The starting design was a 68-residue minibinder that rested its first and third helices against its target, a DUF504 domain-containing protein from a Euryarchaeota archaeon.

Target sequence: MGEPLFPRDVLNRIKWTSGSSLTRAQVVILHRGAPGDRKKIPGSQIISVGHLFFETTEATIPLHRILEIWYDGKLLFDRGSVRNKESD

Starting binder sequence: SERLIRLVLYILEAIRRMGSPSGVDPARRAFRWIRREAAGNPELIRYARSLLEDVFPDNPAFLRFLAQ

Folding the sequences together gives this model.
């Protein structure tokens, strides 16, 4: 088994790559009670990315909740084994 | 320590990828170990608890164990 891809590494790559910015990213998190148990967080709302949690203008969220990371319409991270509840 | 955090993250990811009911006993043992080894890092314990709650959300006995 290869080393797993962690969403923190993807977010940090966006922050530190010349010409990139988190403001052009979109993060989808697991969010119980929302439609499909998903919530979209625009990258412009991300204040900081810690080792275990990331902070937004609205909340502090564990990094393991990240399901997808999109950048300029391109999917950069996908957890793959997501609990799929589209209507609950 | 950074090394302990990385080890915990790797263990938790392995449990999440298994995801089956047979992973509950390994998860219980892992969380007991994490609580002991990371006693000085309550943020890491909180992170581990929240992840395991998401993996086994419909197992009340396990959820009670996590809350202890």
């Amino acid at each position: 088994m290869g080393e797993p891809l962690f969403p923190r590494d993807v977010l940090n790559r966006i922050k530190w790559t010349s010409g990139s910015s988190l403001t052009r990213a979109q993060v989808v998190i697991l969010h119980r009670g929302a439609p499909g148990d998903r919530k979209k967080i625009p990258g412009s709302q991300i204040i900081s990315v810690g080792h275990l949690f990331f902070e937004t203008t609205e909340a502090t969220i564990p990094l393991h909740r990240i399901l997808e990371i999109w950048y300029d319409g391109k999917l950069l991270f996908d957890r793959g084994s997501v609990r799929n509840k589209e209507s609950d | 320590s950074e090394r302990l955090i990385r080890l915990v993250l790797y263990i938790l990811e392995a449990i999440r990828r298994m995801g089956s009911p047979s992973g509950v006993d390994p998860a219980r043992r892992a969380f007991r170990w994490i609580r002991r080894e990371a006693a000085g890092n309550p943020e890491l314990i909180r992170y581990a608890r929240s992840l395991l709650e998401d993996v086994f959300p419909d197992n009340p006995a396990f959820l009670r164990f996590l809350a202890q």

Helix 1 lay along the target's loops, touching Pro4, Phe6, His51 and Arg79. Helix 3 covered a hydrophobic patch formed by target Leu52, Phe53 and Pro62, then continued to His64, Arg65 and Leu30. All structures here were predicted, and all changes in binding were computed from them rather than measured. Each candidate was built on the best design so far, the incumbent, and compared with it.

## Candidate 1: Arg17 to Phe

Binder Arg17, on helix 1, only grazed target Pro4. With Phe there, the binder was predicted to hold the target about as firmly as before. The ring found no lasting partner, suggesting that this position contributed little, and the starting design remained the incumbent.

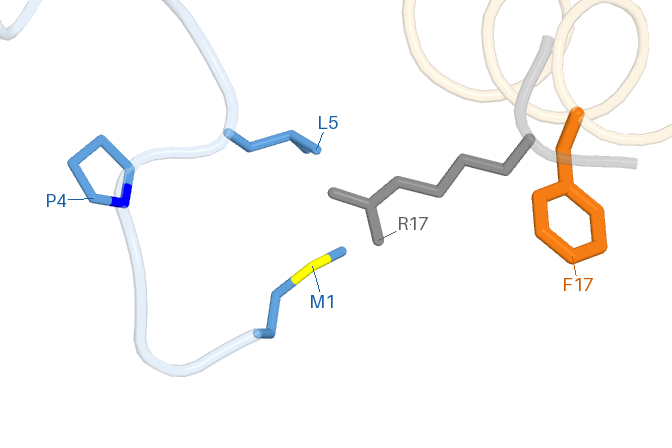
Arg17 to Phe near target Met1, Pro4 and Leu5, with the old side chain gray, the new one orange and target residues blue. Throughout, dashed lines are the polar contacts of just the one model drawn; the text counts only contacts that most of the models share.

## Candidate 2: Asp54 to Gln

On helix 3, binder Asp54 leaned on target Leu30 and formed a salt bridge with Arg65. Predicted affinity after the change to Gln stood far below the incumbent's. No reliable binding pose emerged, perhaps because a neutral amide cannot replace the charge pairing.

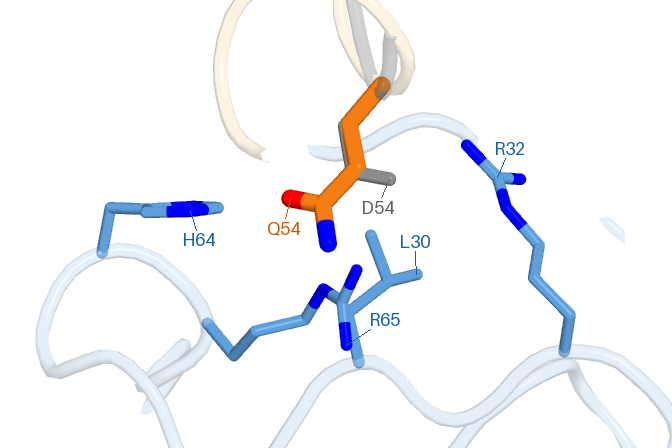
Asp54 to Gln, overlaid on the incumbent's pose near target Leu30 and Arg65.

## Candidate 3: Asp54 to Phe

The same Asp, partner to target Leu30 and Arg65, became an aromatic Phe. The prediction was that this greatly weakened binding. Again the binder could not be placed with confidence, so hydrophobic bulk seemed a poor exchange for the acid.

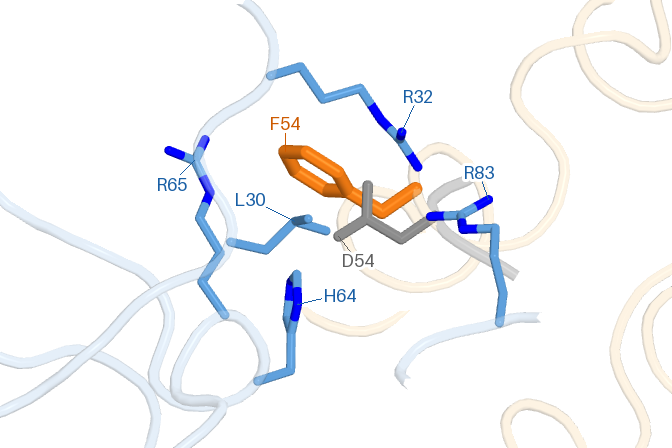
Asp54 to Phe among target Leu30, Arg32, His64 and Arg65.

## Candidate 4: Leu44 to Phe

Binder Leu44, on helix 3, sat against target Leu52. With Phe, the modelled binder held the target less firmly. The contact survived and did not explain the loss, although a rigid ring may fit there less comfortably than Leu.

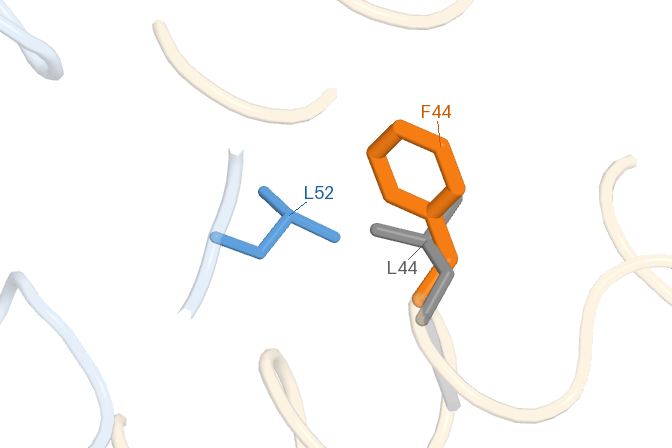
Leu44 to Phe beside target Leu52.

## Candidate 5: Pro57 to Glu

Binder Pro57, in the loop after helix 3, just brushed target Arg32. Computed affinity with Glu rose above the incumbent's, and the substitution was kept. Glu57 formed a salt bridge with Arg32, which probably outweighed the lost contact between binder Arg46 and target Phe53.

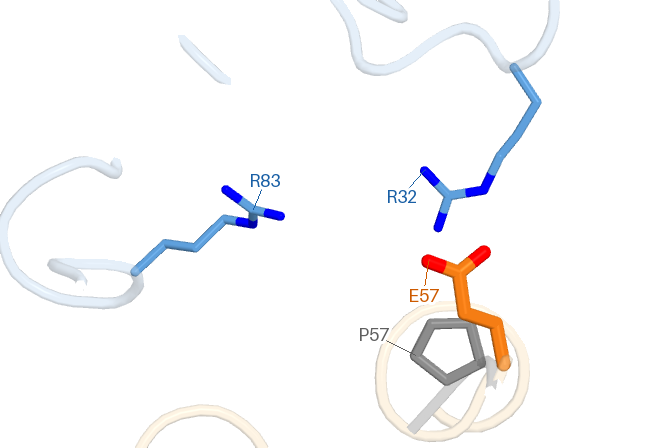
Pro57 to Glu near target Arg32 and Arg83.

## Candidate 6: Leu44 to Met, Ser50 to Asp, Glu57 to Asn

Binder Leu44 touched target Leu52, Ser50 hydrogen-bonded to target His64, and Glu57 paired with target Arg32. Replacing all three was expected to weaken binding. Met44 kept its contact, while Asp50 kept the hydrogen bond and added a salt bridge to target Arg65. Asn57, however, lost the Arg32 bridge, a plausible cost that could not be separated from the other changes.

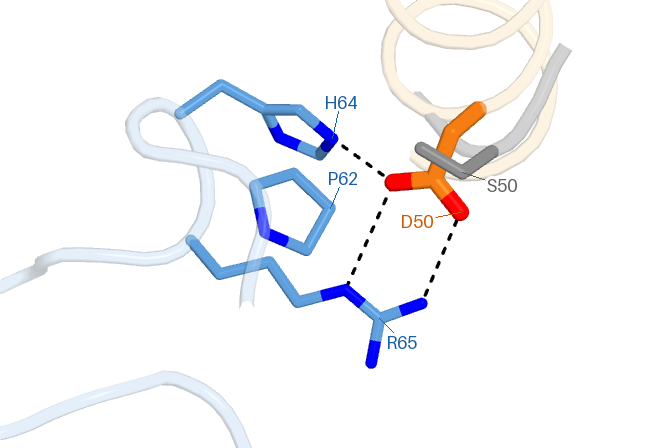
Ser50 to Asp beside target Pro62, His64 and Arg65.

## Candidate 7: Arg17 to Leu, Ser50 to Asn, Asp54 to Gln

Binder Arg17 had no stable partner, whereas Ser50 and Asp54 engaged target His64 and Arg65. With these substitutions, the predicted hold was far weaker, and the pose was uncertain. Asp54 to Gln had done similar damage alone and may have been sufficient here.

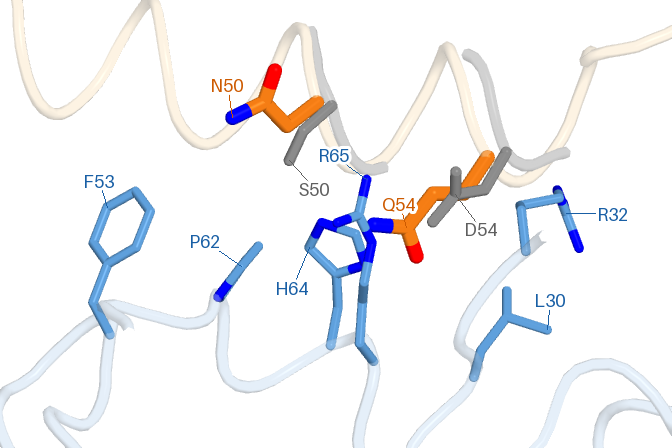
Asp54 to Gln and Ser50 to Asn, overlaid on the incumbent's pose near target Leu30, His64 and Arg65.

## Candidate 8: Leu9 to Lys

Binder Leu9, on helix 1, rested on target Phe6. With Lys, modelled affinity exceeded the incumbent's. Lys9 still touched Phe6 and also hydrogen-bonded to the backbone of target His51. Its hydrocarbon stem and amine tip probably suited this pairing of a ring and a polar backbone. Binder Glu2 and Arg46 picked up contacts with target His51 and Phe53, while Tyr47 left target Pro62. Lys9 joined Glu57 in the incumbent.

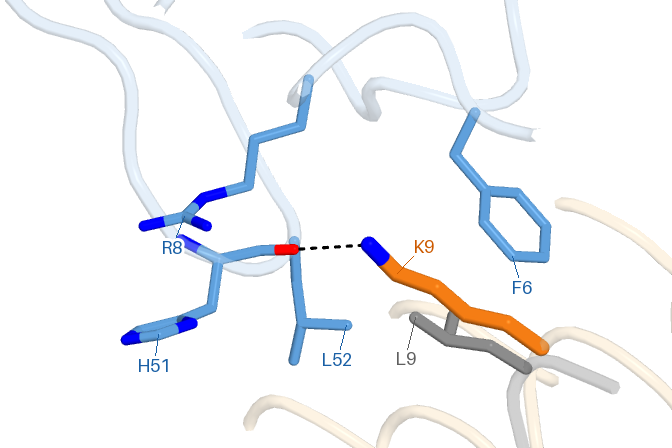
Leu9 to Lys near target Phe6 and His51.

## Candidate 9: Leu51 to Ile

Binder Leu51, on helix 3, met target His64 through both packing and a backbone hydrogen bond. The model indicated that Ile weakened binding sharply. Both interactions persisted, but binder Arg16 lost its hydrogen bond to the His64 backbone, and binder Asp54 came off target Leu30. Ile branches close to the main chain and may have shifted how the helices sat.

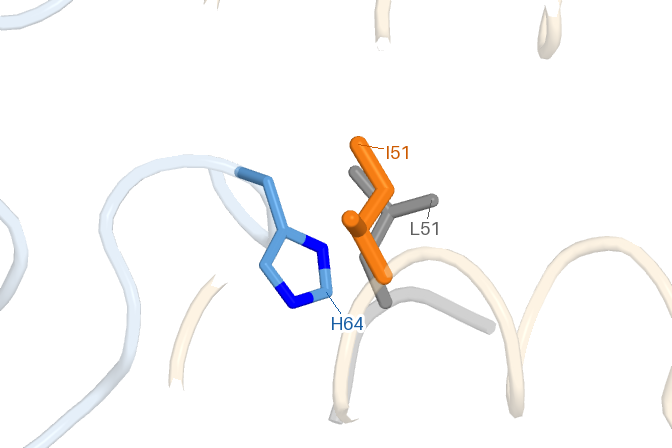
Leu51 to Ile beside target His64.

## Candidate 10: Glu2 to Arg, Tyr47 to Phe, Ser50 to Ala

Binder Glu2 touched target His51, Tyr47 spanned target Leu52, Phe53 and His64, and Ser50 hydrogen-bonded to His64. Once these were replaced, the binder's computed grip was much looser. Arg2 and Phe47 kept their neighbours, but Ala50 lost its hydrogen bond, although binder Asp54 gained one to His64. Either missing hydroxyl, or the reversed charge, could have been responsible.

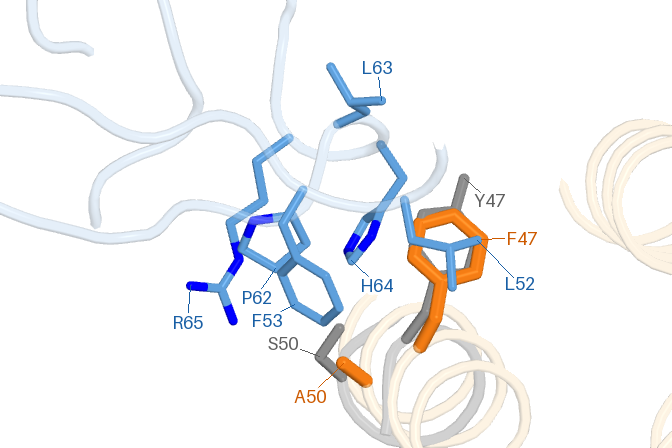
Tyr47 to Phe and Ser50 to Ala against target Leu52, Phe53 and His64.

## Candidate 11: Asp54 to Tyr

Binder Asp54 still contacted target Leu30 and Arg65. Predicted affinity with Tyr fell far below the incumbent's. The ring retained the Leu30 contact without the salt bridge, further evidence that charge mattered here.

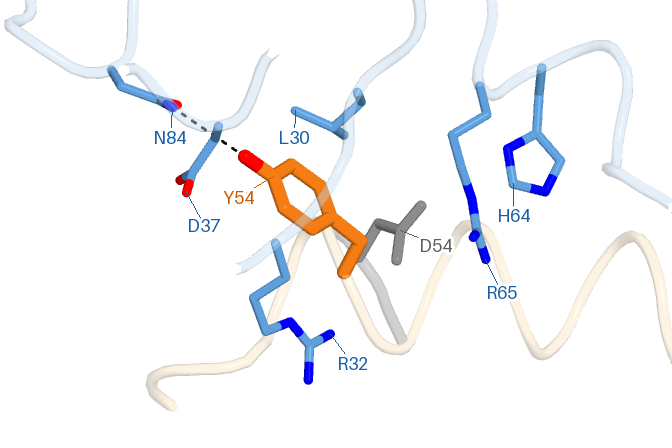
Asp54 to Tyr among target Leu30, Arg32 and Arg65.

## Candidate 12: Arg16 to Tyr, Met18 to Leu, Leu51 to Val

Binder Arg16 lay against target Arg79 and bonded to the target's His64 backbone. Binder Leu51 also engaged His64, while Met18 made no consistent contact. Together, the substitutions were expected to weaken binding greatly. Tyr16 and Val51 kept their packing and Leu18 stayed uninvolved, but both hydrogen bonds to His64 vanished. That may have outweighed a new salt bridge from binder Glu13 to target Arg79.

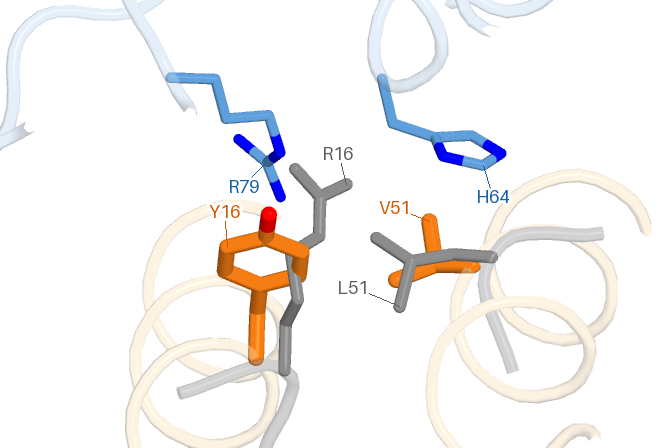
Arg16 to Tyr and Leu51 to Val near target His64 and Arg79.

## Candidate 13: Arg16 to Glu

While bonding to the target's His64 backbone, binder Arg16 put its positive charge close to target Arg79. With Glu, the binder was predicted to hold on far less firmly. Glu16 did form a salt bridge with Arg79, but it lost the packing and hydrogen bond. Arginine's reach and hydrogen-bond donors apparently counted for more than complementary charge.

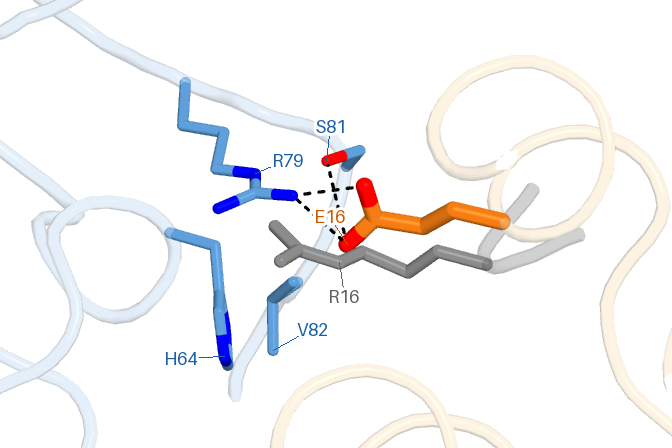
Arg16 to Glu near target His64 and Arg79.

## Candidate 14: Glu13 to Asn, Arg16 to Lys, Glu57 to Gln

Binder Glu13 skimmed target Phe6, Arg16 reached target His64 and Arg79, and Glu57 paired with target Arg32. Computed affinity after these substitutions stood far below the incumbent's. Without a dependable pose the cause remained open, though Gln could not have preserved the Arg32 salt bridge.

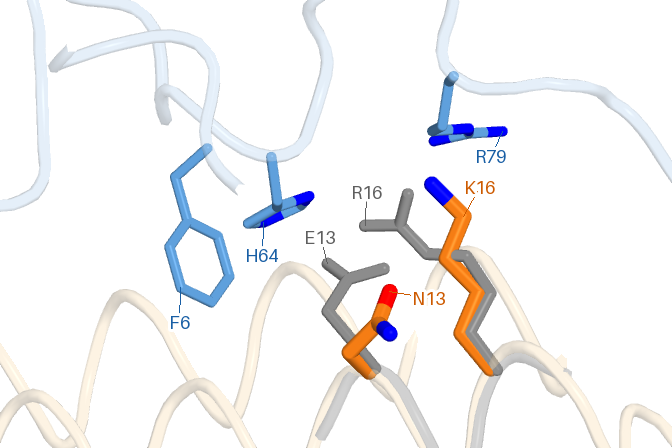
Arg16 to Lys and Glu13 to Asn, overlaid on the incumbent's pose near target Phe6, His64 and Arg79.

## Candidate 15: Tyr10 to Asn, Arg16 to Ala, Arg46 to Gln

Binder Tyr10 and Arg46 rested on target Phe6 and Phe53 respectively, and Arg16 spanned target His64 and Arg79. The prediction for this trio was weaker binding. Asn10 still met Phe6, but Ala16 lost contact and Gln46 hardly reached Phe53. Together, the smaller side chains probably covered less of the target.

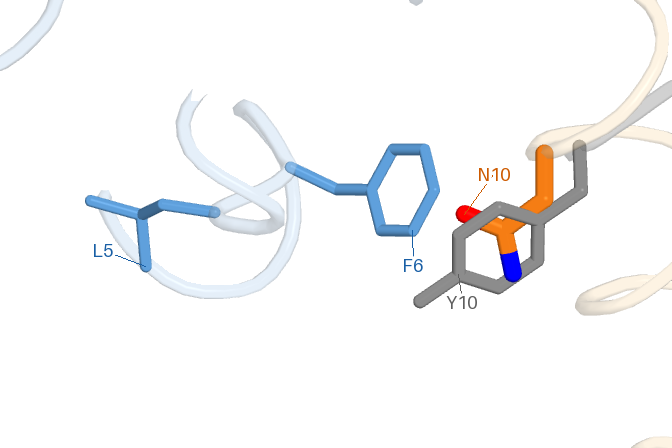
Tyr10 to Asn beside target Leu5 and Phe6.

## Candidate 16: Glu43 to Lys, Arg46 to Val, Leu51 to Ala

Along binder helix 3, Glu43 touched target Leu52 and Phe53, Arg46 touched Phe53, and Leu51 engaged target His64. With all three changed, the modelled binder held the target more firmly and became the incumbent.

Lys43 and Val46 made only glancing contacts, while Ala51 kept both interactions with His64. Binder Tyr47 regained target Pro62, and binder Arg16 moved its hydrogen bond from the backbone of target His64 to that of Arg79. Less bulk at 46 and 51 may have let the helix settle better, but no substitution was tested alone.

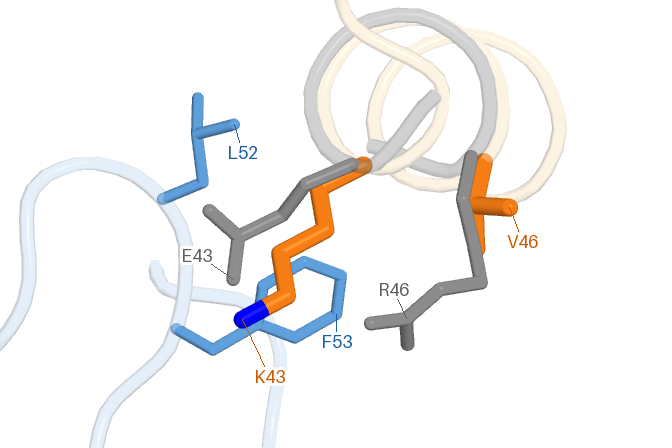
Glu43 to Lys and Arg46 to Val beside target Leu52 and Phe53.

## Candidate 17: Arg6 to Gln, Ser50 to Asp, Ala51 to Gln

Binder Arg6 now lay on target Phe6 and formed a salt bridge with Asp9, while binder Ser50 and Ala51 bonded to target His64. Predicted affinity after their replacement dropped far below the incumbent's. No trustworthy pose was found, leaving the lost charge pair and crowding near His64 as possibilities only.

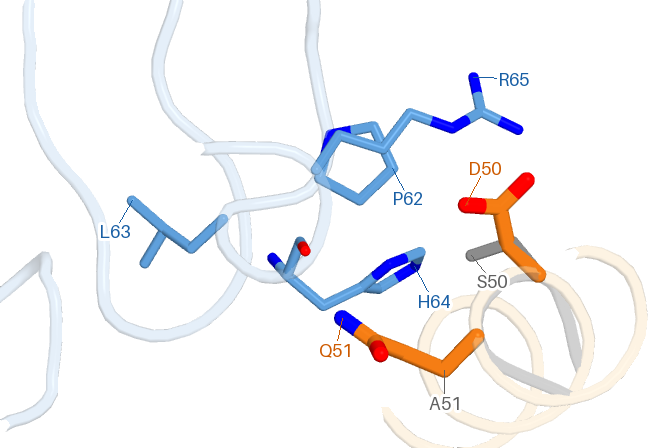
Ser50 to Asp and Ala51 to Gln, overlaid on the incumbent's pose near target His64 and Arg65.

## Candidate 18: Arg6 to Trp, Tyr47 to Ile, Glu57 to Trp

Binder Arg6 and Glu57 paired with target Asp9 and Arg32, and Tyr47 covered the target's hydrophobic patch. These substitutions were expected to weaken binding severely. The binder's placement was unresolved, plausibly because two salt bridges and a central ring had been removed at once.

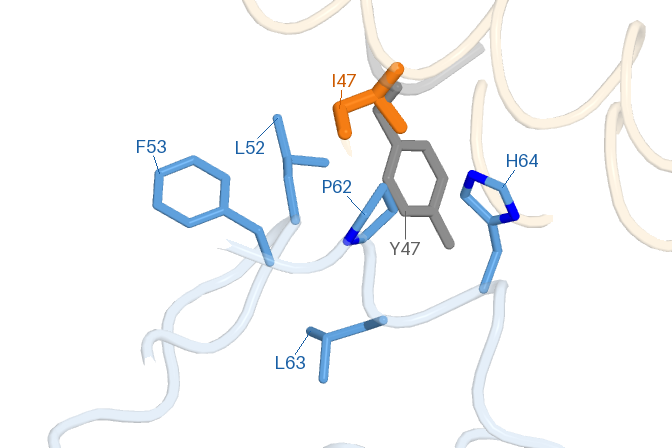
Tyr47 to Ile against target Leu52, Phe53, Pro62 and His64.

## Candidate 19: Arg16 to Asn

Binder Arg16 lay along target Arg79 and hydrogen-bonded to its backbone. With Asn, the predicted hold was weaker. Asn16 only grazed target Arg79 and Ser81, probably being too short, and a new salt bridge from binder Glu13 to Arg79 apparently did not compensate.

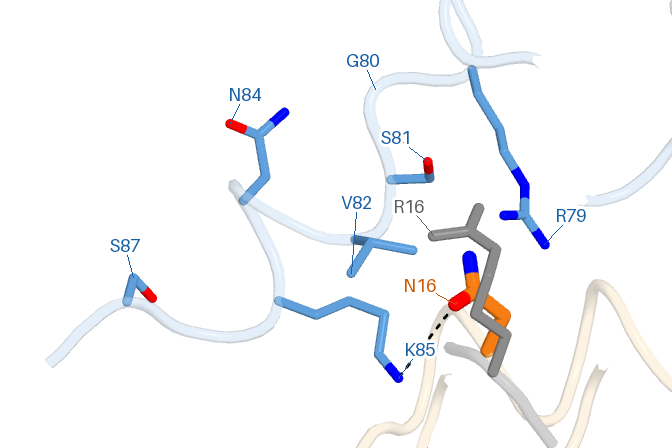
Arg16 to Asn near target Arg79 and Ser81.

## What this target wants

Candidate 16 was the best design overall, with a confidently modelled interface and far stronger predicted binding than the start. It carried Leu9 to Lys, Glu43 to Lys, Arg46 to Val, Leu51 to Ala and Pro57 to Glu.

Final binder sequence: SERLIRLVKYILEAIRRMGSPSGVDPARRAFRWIRREAAGNPKLIVYARSALEDVFEDNPAFLRFLAQ

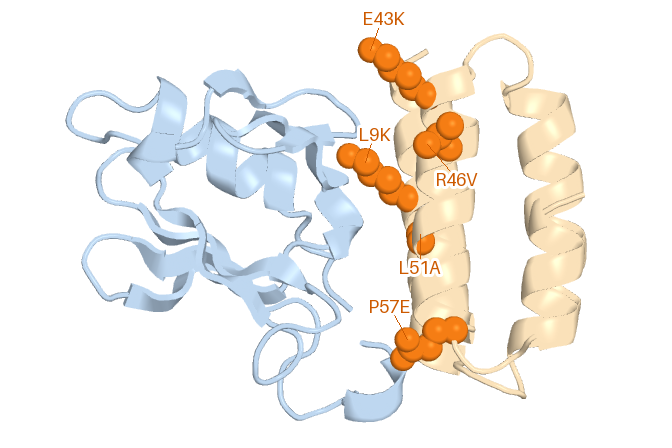
The whole final complex, with the target pale blue, the binder pale orange and side chains that differ from the start as orange spheres.

The predictions favored acids facing the target's Arg65 and Arg32, supplied by binder Asp54 and Glu57. Along helix 3, they favored Leu44 and Tyr47 over the hydrophobic patch, with small Ser50 and Ala51 beside target His64, although the evidence for those last three came from combined substitutions.

On helix 1, they favored long, basic side chains that both pack and make polar contacts: Lys9 at target Phe6 and His51, and Arg16 at target Arg79. Binder Arg6, paired with target Asp9, fitted that pattern but was never changed alone.

The changes to avoid, by these predictions, were neutral or aromatic replacements for binder Asp54, Phe at 44, and Ile or possibly other beta-branched residues at 51. Shortening Arg16 was also disfavored, even when it turned an apparent charge clash into a salt bridge.